# Refining a minibinder against a DUF2383 domain-containing protein

The target is a DUF2383 domain-containing protein from Marinobacterium.

Target sequence: MLEARDSQVVNELIAVCVDGARFYETAAREVEDSELRILFREMGSTRQTIAEALAHKLKELGYEPDISGTLAGRMKQLYTELRARLADNGDQRYIADLESLEANALHDFKLSTHKVKSTRVAQELANHLATIQLSHDQLRALKQTRLDRI

Starting binder sequence: SKEARDMDLFEKMYLLLRMIVDNSPPALKKINERINRLAKMVKKGIDKLKGASGEEGEKIRKELKKISREALDAVLEYFPQMEKYEEEAARQ

Predicted complex (target, then binder):
């Protein structure tokens, strides 16, 4: 039997992914570099896919997923937009803040994989770790490359 | 236009600061009071800008951008404090 705590943990991770997908979509619309625009749309699609996979898992287990995202996520997205518009290096601001978002998402997924009681849920969360790790590694490398050019 | 883009930026700045002030727990009173003061300064600047043009308007926009950068620094300090608060509440 899936505990209500496990469903809440998964819903929190769905929110992380929904917030991330929206953040990437906004970033893709705002960045000037066309290669960044393409990359951010791909990363946003990946986050949406993870959110959908987690939501589908909850439905399979008899729970209603919450795909609304969070107020904190909207605040962070707006913060980054405003910081970027005030900065000479607005694209760099999006790279840095999305790298931080991915680091936090990776941490949250790792922690939650060990916290949930259901082994099926833990496996589902773990299945996404490599994808989130890759996203974080790409942004970290991109952040370093662009910082060296500034 | 540049003026329209600047006004959009300042209105969104005010929106962000209000979202924080209206939704922050009492435990973050100190940072919330600082953000609320900055929100009032931004709002006052927006109101002044609506009645100004030319050189005066440009001067006000410059000052609003300075205030906005200070406000974003305060928001940056707010995020980890709020995260800590939420983590401690969740452990209970």
């Amino acid at each position: 039997m899936l505990e209500a705590r496990d469903s809440q943990v998964v819903n929190e991770l769905i929110a992380v992914c929904v917030d991330g997908a929206r953040f990437y979509e906004t970033a893709a619309r705002e960045v000037e570099d066309s290669e960044l625009r393409i990359l951010f749309r791909e990363m946003g699609s990946t986050r949406q896919t993870i959110a959908e996979a987690l939501a589908h898992k909850l439905k399979e287990l008899g729970y209603e997923p919450d795909i609304s995202g969070t107020l904190a996520g909207r605040m962070k997205q707006l913060y980054t937009e405003l910081r970027a518009r005030l900065a000479d290096n607005g694209d760099q601001r999006y790279i840095a803040d999305l790298e931080s978002l991915e680091a936090n998402a990776l941490h949250d997924f790792k922690l939650s994989t060990h916290k949930v009681k259901s082994t099926r849920v833990a496996q589902e969360l773990a299945n996404h770790l490599a994808t989130i790790q890759l996203s974080h590694d790409q942004l970290r490398a991109l952040k370093q490359t662009r910082l060296d050019r500034i | 236009s540049k003026e329209a883009r600047d006004m959009d930026l300042f209105e969104k700045m005010y929106l962000l600061l209000r979202m924080i002030v209206d939704n922050s727990p009492p435990a973050l009173k100190k940072i919330n009071e600082r953000i609320n003061r900055l929100a009032k300064m931004v709002k006052k600047g927006i109101d002044k800008l609506k009645g100004a043009s030319g050189e005066e308007g440009e001067k006000i926009r410059k000052e609003l951008k300075k205030i906005s950068r200070e406000a974003l620094d305060a928001v940056l300090e707010y995020f980890p404090q709020m995260e800590k608060y939420e983590e401690e509440a969740a452990r209970q």

Every structure and every effect on binding described here is computed, not measured.

## 1. R5E/D8W/L72D

On binder helix 1, R5 makes a backbone hydrogen bond with target R85, and D8 forms a salt bridge with it. On helix 3, L72 rests against target Y79, L82 and R83. When modeled together, the replacements appear to impair binding severely.

The variant cannot be placed reliably on the target. Burying a carboxylate at position 72 is probably costly, though losing the D8 charge may also matter. The starting design remains the current lead.

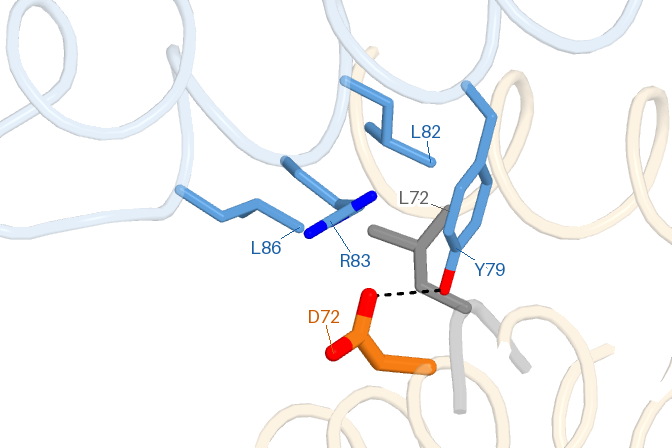
L72D beside target Y79, L82, R83 and L86, with the old side chain gray, the new one orange and target residues blue. Each close-up shows one of several predicted models, with close polar atoms joined by dashes; a bond that most other predictions lack is treated as absent in the text.

## 2. D8W/M13Y/F79D

Binder D8 pairs with target R85, M13 on helix 1 touches target L82, and F79 on helix 3 lies against target M75, K76 and Y79. Predicted binding after these replacements is sharply reduced.

No dependable arrangement emerges. Exchanging a broad nonpolar ring for a small charged aspartate is a plausible cause, but its effect cannot be separated from the others.

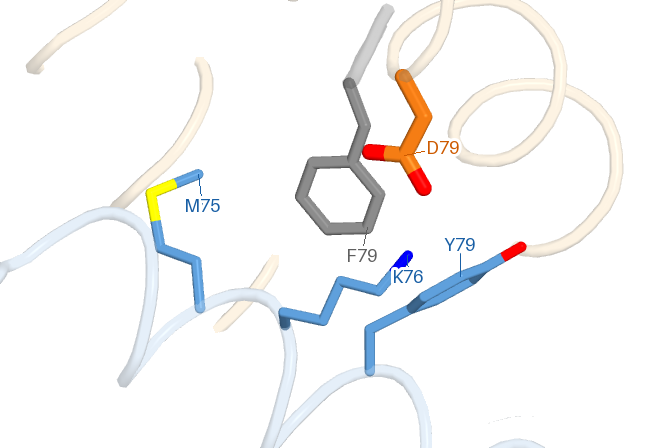
F79D with target M75, K76 and Y79.

## 3. K12Y/Y78F/E83A

Binder K12 touches target L78 and forms a salt bridge with E81, close to the like-charged R85. On binder helix 3, Y78 grazes target M75 and E83 pairs with target K76. This variant is predicted to underperform the current lead.

Y12 still meets target L78 and F78 still grazes target M75, but both salt bridges disappear. Their loss may outweigh any relief from repulsion by target R85.

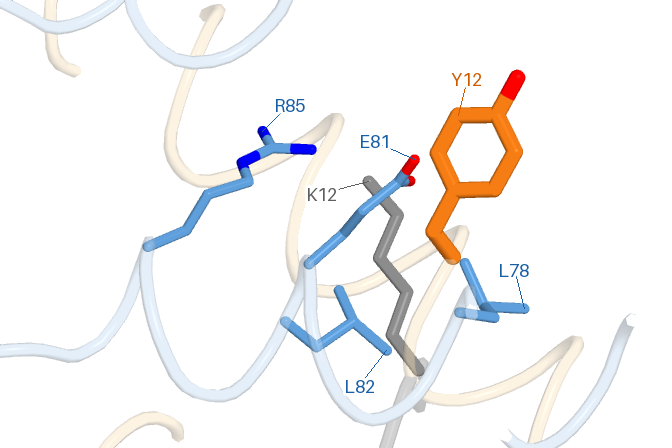
K12Y with target L78, E81, L82 and R85.

## 4. L9F/L72V/F79L

Binder L9 lies against target R85 and L86, while L72 and F79 both meet target Y79 and its neighbors. With these nonpolar replacements, the binder is expected to rank below the current lead.

F9 adds target L82, and V72 trades that residue for L86. L79 retains only target Y79, and the salt bridge from binder D73 to target R83 is lost. Hydrophobicity alone seems insufficient, as the smaller side chains cover the surface differently.

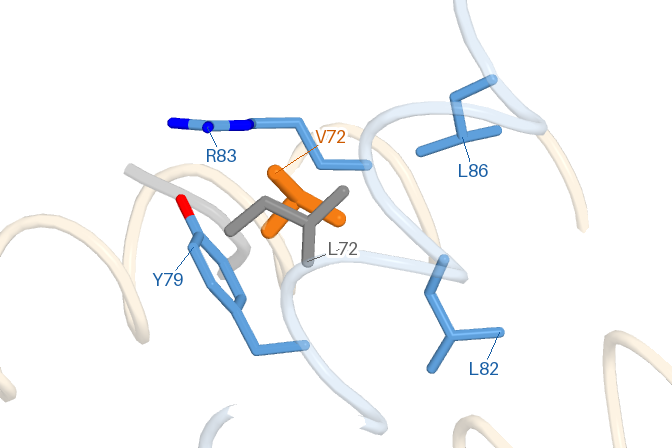
L72V with target Y79, L82, R83 and L86.

## 5. N23M/L72M/Y78L

Binder N23, on helix 1, touches target L71. L72 sits against target Y79, L82 and R83, and Y78 skims target M75. The computed effect on binding, judged against the current lead, is a reduction.

Both methionines keep the old contacts, and M72 adds target L86. However, binder L78 makes no lasting contact, and D73 loses its bridge to target R83. A longer, more flexible side chain at 72 may disturb the fit nearby.

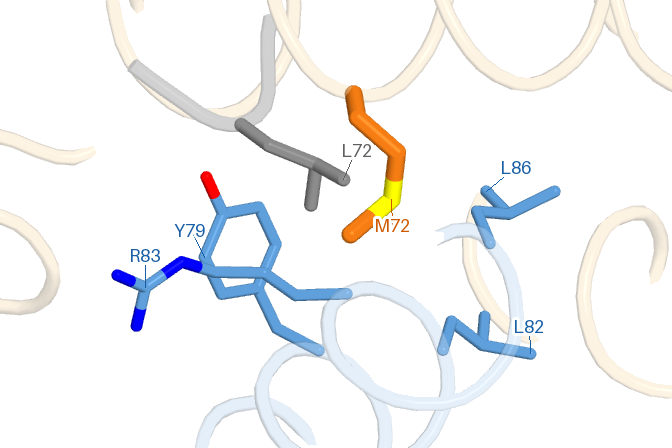
L72M with target Y79, L82, R83 and L86.

## 6. M13R/L15F/L72K

Binder M13 and L72 both touch target L82, while L15 meets target L78. In the model, this combination appears to weaken binding greatly.

The complex is too uncertain for contacts to be read. The new positive charges would flank the target's nonpolar L82, with K72 also near target R83, so charge burial and repulsion are likely problems.

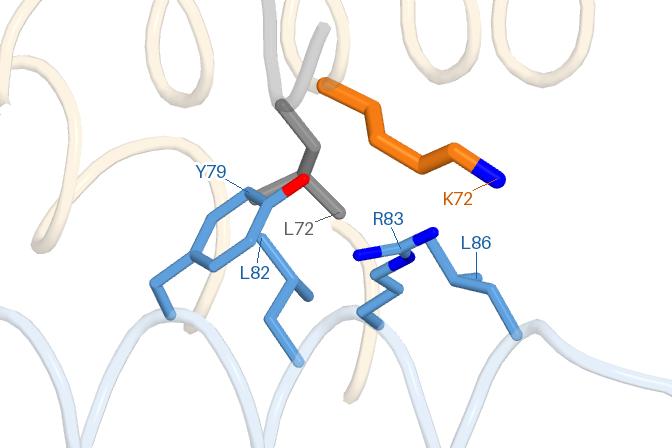
L72K with target Y79, L82, R83 and L86.

## 7. N23G/S68Q/L72F

Binder N23 meets target L71, S68 brushes target L86, and L72 occupies the patch around target L82. Binding after these replacements is predicted to fall.

G23 loses its contact, Q68 stays peripheral, and F72 extends to target L86. Binder K65 loses target L86, and the bridge from D73 to target R83 breaks again. The ring may be too bulky, and glycine may also loosen helix 1.

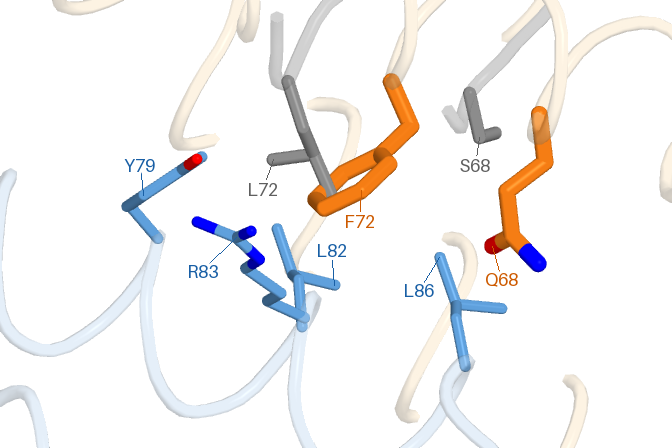
L72F and S68Q with target Y79, L82, R83 and L86.

## 8. L9M/K66E/R69Y

Binder L9 touches target R85 and L86. On helix 3, K66 has no lasting partner, and R69 only skims target R83 and L86. This variant's modeled binding outperforms the current lead.

M9 keeps the leucine's contacts, while Y69 lies against target L86 and hydrogen-bonds to its backbone. Binder R5 loses its backbone hydrogen bond. Tyrosine, offering both a nonpolar ring and a hydroxyl, is a plausible contributor, though it is not tested alone. All three replacements carry forward.

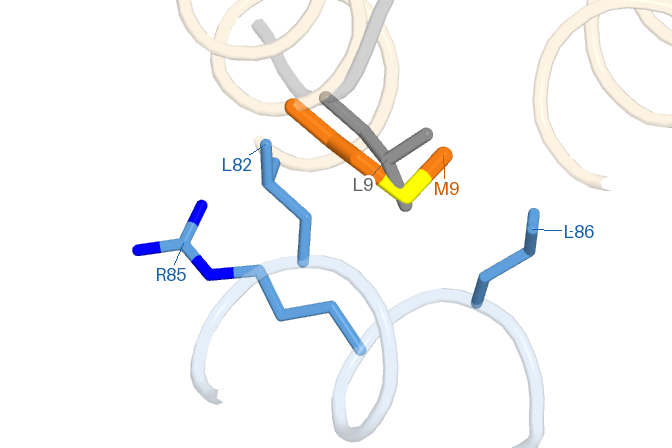
L9M with target L82, R85 and L86.

## 9. M13L/I20S/E83K

Binder M13 touches target L82 and I20 touches target M75, while E83 has no stable partner in the current lead. With these replacements, the binder is predicted to rank above that lead.

L13 keeps target L82, S20 only grazes target M75, and K83 stays unengaged. Binder M9 now reaches target L82 and R5 regains its backbone hydrogen bond, although D8 sits near the like-charged target E81. A better fit around target L82 may explain the gain. This variant becomes the current lead.

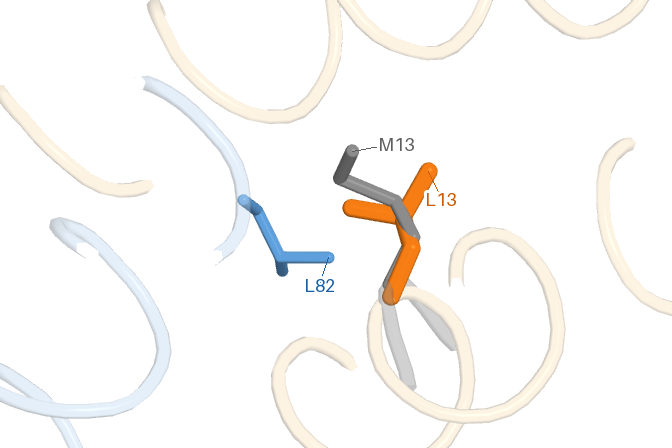
M13L with target L82.

## 10. L15E/R18E/N23E

Along binder helix 1, L15 touches target L78, R18 has no regular partner, and N23 touches target L71. Judged against the current lead, the predicted effect is a reduction in binding.

E15 keeps target L78 and gains a salt bridge with target R74. E23 retains its contact and E18 remains free. These contacts do not explain the decline, though partly removing carboxylates from water may cost more than the bridge returns.

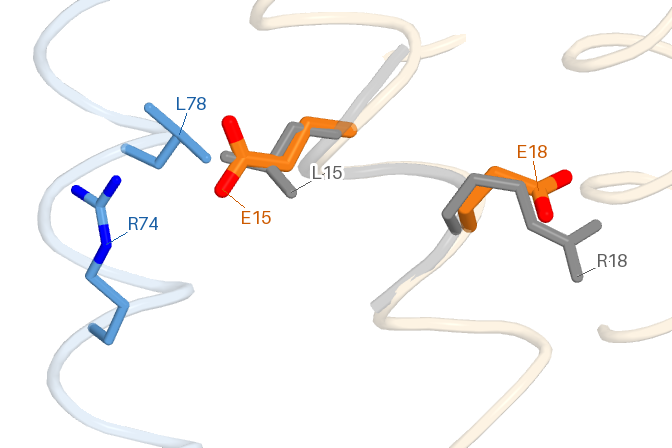
L15E and R18E with target R74 and L78.

## 11. L15M/L72M/F79H

Binder L15 meets target L78, L72 meets target Y79, L82 and R83, and F79 spans target M75, K76 and Y79. As modeled, the replacements appear to impair binding.

The methionines preserve their positions' contacts, but H79 merely brushes target Y79, and binder M9 loses target L82. The smaller, more polar histidine probably covers this patch less well than phenylalanine.

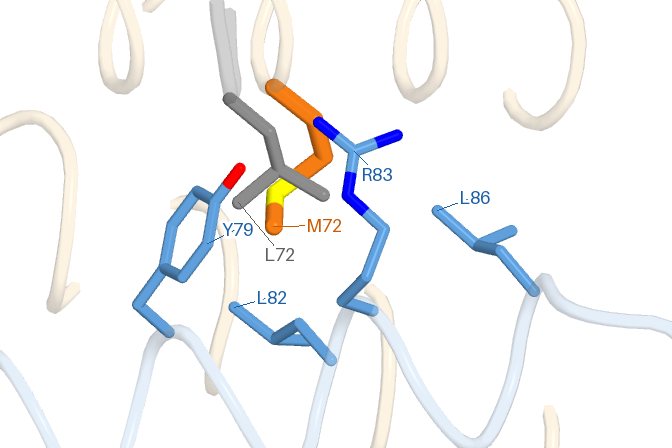
L72M with target Y79, L82, R83 and L86.

## 12. S68F/Y69E/L72V

On binder helix 3, S68 skims target L86, Y69 rests against it, and L72 covers the adjoining patch. Computed binding after these replacements is greatly reduced.

The model finds no trustworthy placement. L72V accompanies a milder loss in variant 4, so crowding by F68 or exchanging the Y69 ring for a charge may add to the damage here.

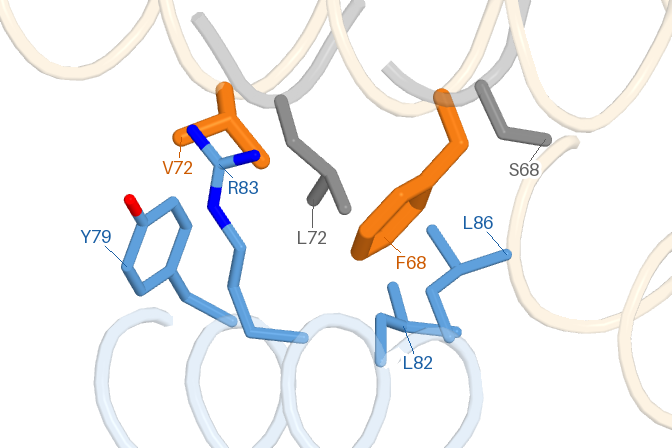
L72V and S68F, with the variant laid onto the earlier design's pose, beside target Y79, L82, R83 and L86.

## 13. E11Q/G57A/P80E

Binder E11 lies on helix 1, and G57 and P80 on helix 3. None consistently touches the target. The variant is predicted to outperform the current lead in binding.

The new residues also lack stable partners, so contacts offer no explanation. Glycine and proline both tend to disrupt helices, and replacing them may steady helix 3. All three replacements join the current lead.

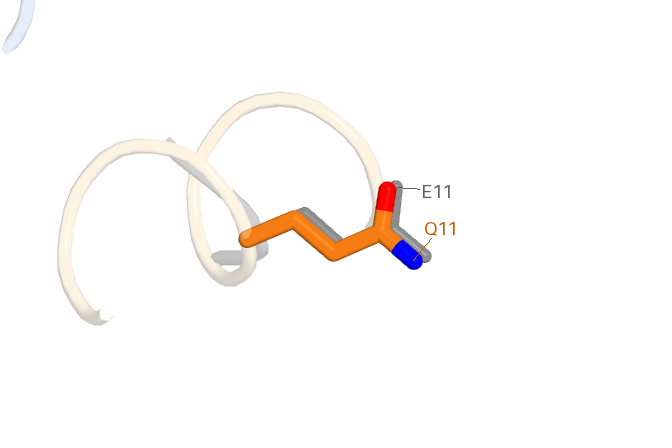
E11Q, with no target residue close enough to be drawn.

## 14. D8Y/M19Y/K65M

Binder D8 pairs with target R85, M19 lies across target L71, R74 and M75, and K65 now only grazes target L86. With these replacements, the binder is expected to rank below the current lead.

Y8 finds no lasting partner, Y19 trades target R74 for A72, and M65 remains marginal. Binder K12 also loses its bridge to target E81, and R5 its backbone hydrogen bond. Disruption of this polar network is a likely cause.

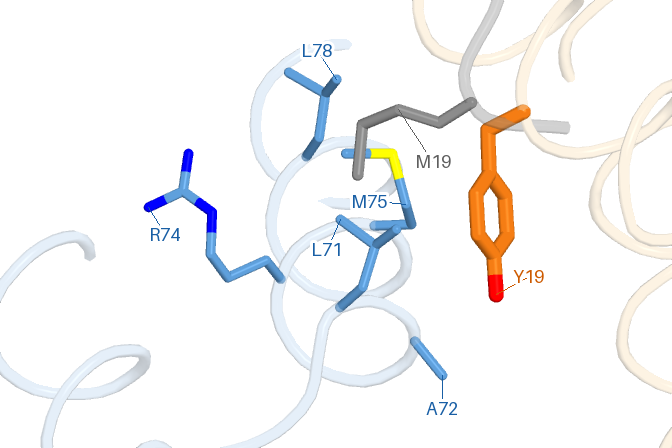
M19Y with target L71, A72, R74, M75 and L78.

## 15. M9N/S20F/Y69N

Binder M9 touches target L82, R85 and L86, S20 skims target M75, and Y69 rests on and hydrogen-bonds to target L86. The modeled effect on binding is a large reduction from the current lead.

N9 hydrogen-bonds to target R85 but loses both leucines, and N69 only brushes target R83 and L86. F20 gains target M75 while binder Y78 loses it. The short polar asparagines probably leave too much of the target's leucine surface uncovered.

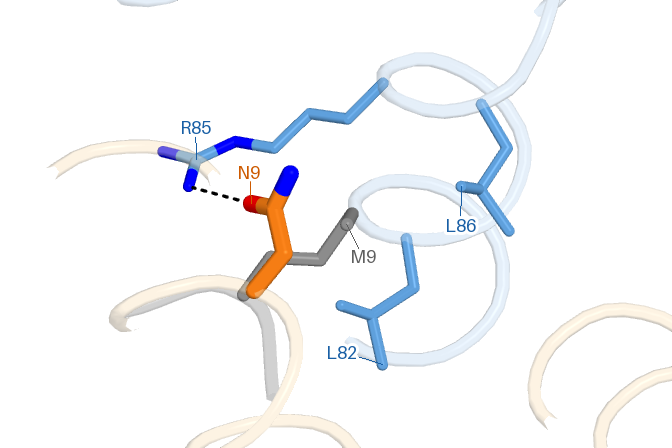
M9N with target L82, R85 and L86.

## 16. L13V/K62E/F79M

Binder L13 touches target L82, K62 has no stable partner, and F79 spans target M75, K76 and Y79. In the prediction, this combination appears to weaken binding.

V13 keeps its contact and E62 stays free, but M79 retains only target Y79. Binder M9 loses target L82, M19 loses target L71, and R5 loses its backbone hydrogen bond. Both the missing ring and valine's poorer fit to a helix may contribute.

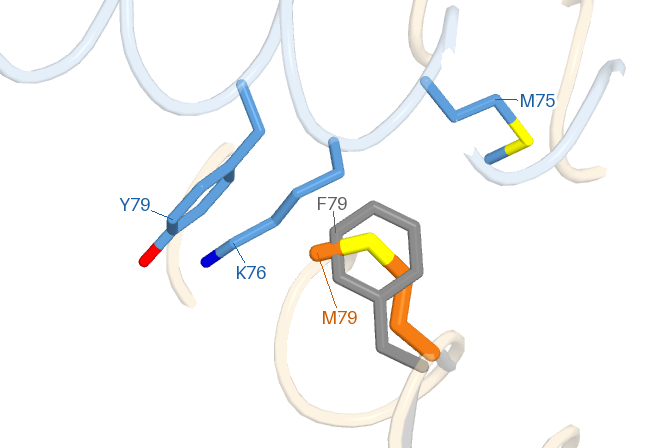
F79M with target M75, K76 and Y79.

## The final design and what the predictions favor

Variant 13 is the best design overall and is predicted to bind far better than the start. It carries L9M/E11Q/M13L/I20S/G57A/K66E/R69Y/P80E/E83K.

Final binder sequence: SKEARDMDMFQKLYLLLRMSVDNSPPALKKINERINRLAKMVKKGIDKLKGASGEEAEKIRKELKEISYEALDAVLEYFEQMKKYEEEAARQ

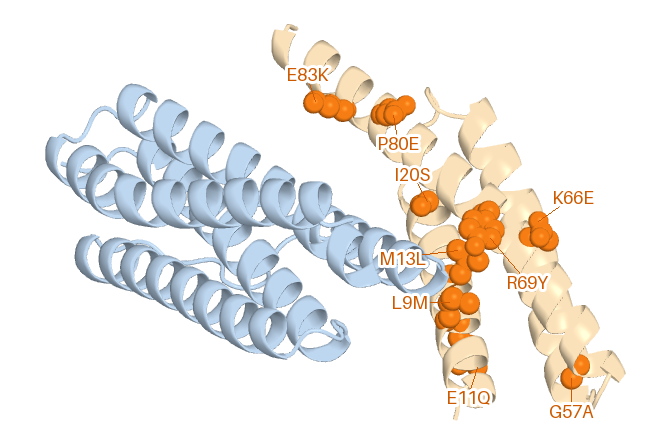
The final complex, with the target pale blue, the binder pale orange and side chains that differ from the start as orange spheres.

Because replacements always come in groups, preferences at single positions are inferences. The predictions favor a nonpolar face on binder helices 1 and 3 that covers target M75, L78, Y79, L82 and L86. Leucine is preferred at binder position 72 and phenylalanine at 79, since every variant altering either ranks lower. Binder M9, L13, L15 and M19 extend this face, and Y69 adds a ring and a hydrogen bond at target L86. Binder L16, V75 and L76 also line the interface but are never varied.

Around that face, the predictions favor complementary charges: binder D8 with target R85, binder K12 with target E81, and binder D73 with target R83. Helix-friendly residues away from the interface may help too. The changes to avoid, by these predictions, are charges within the nonpolar face, short polar residues at binder positions 9 and 69, and reshaped side chains at 72 or 79, even when they bring a new contact.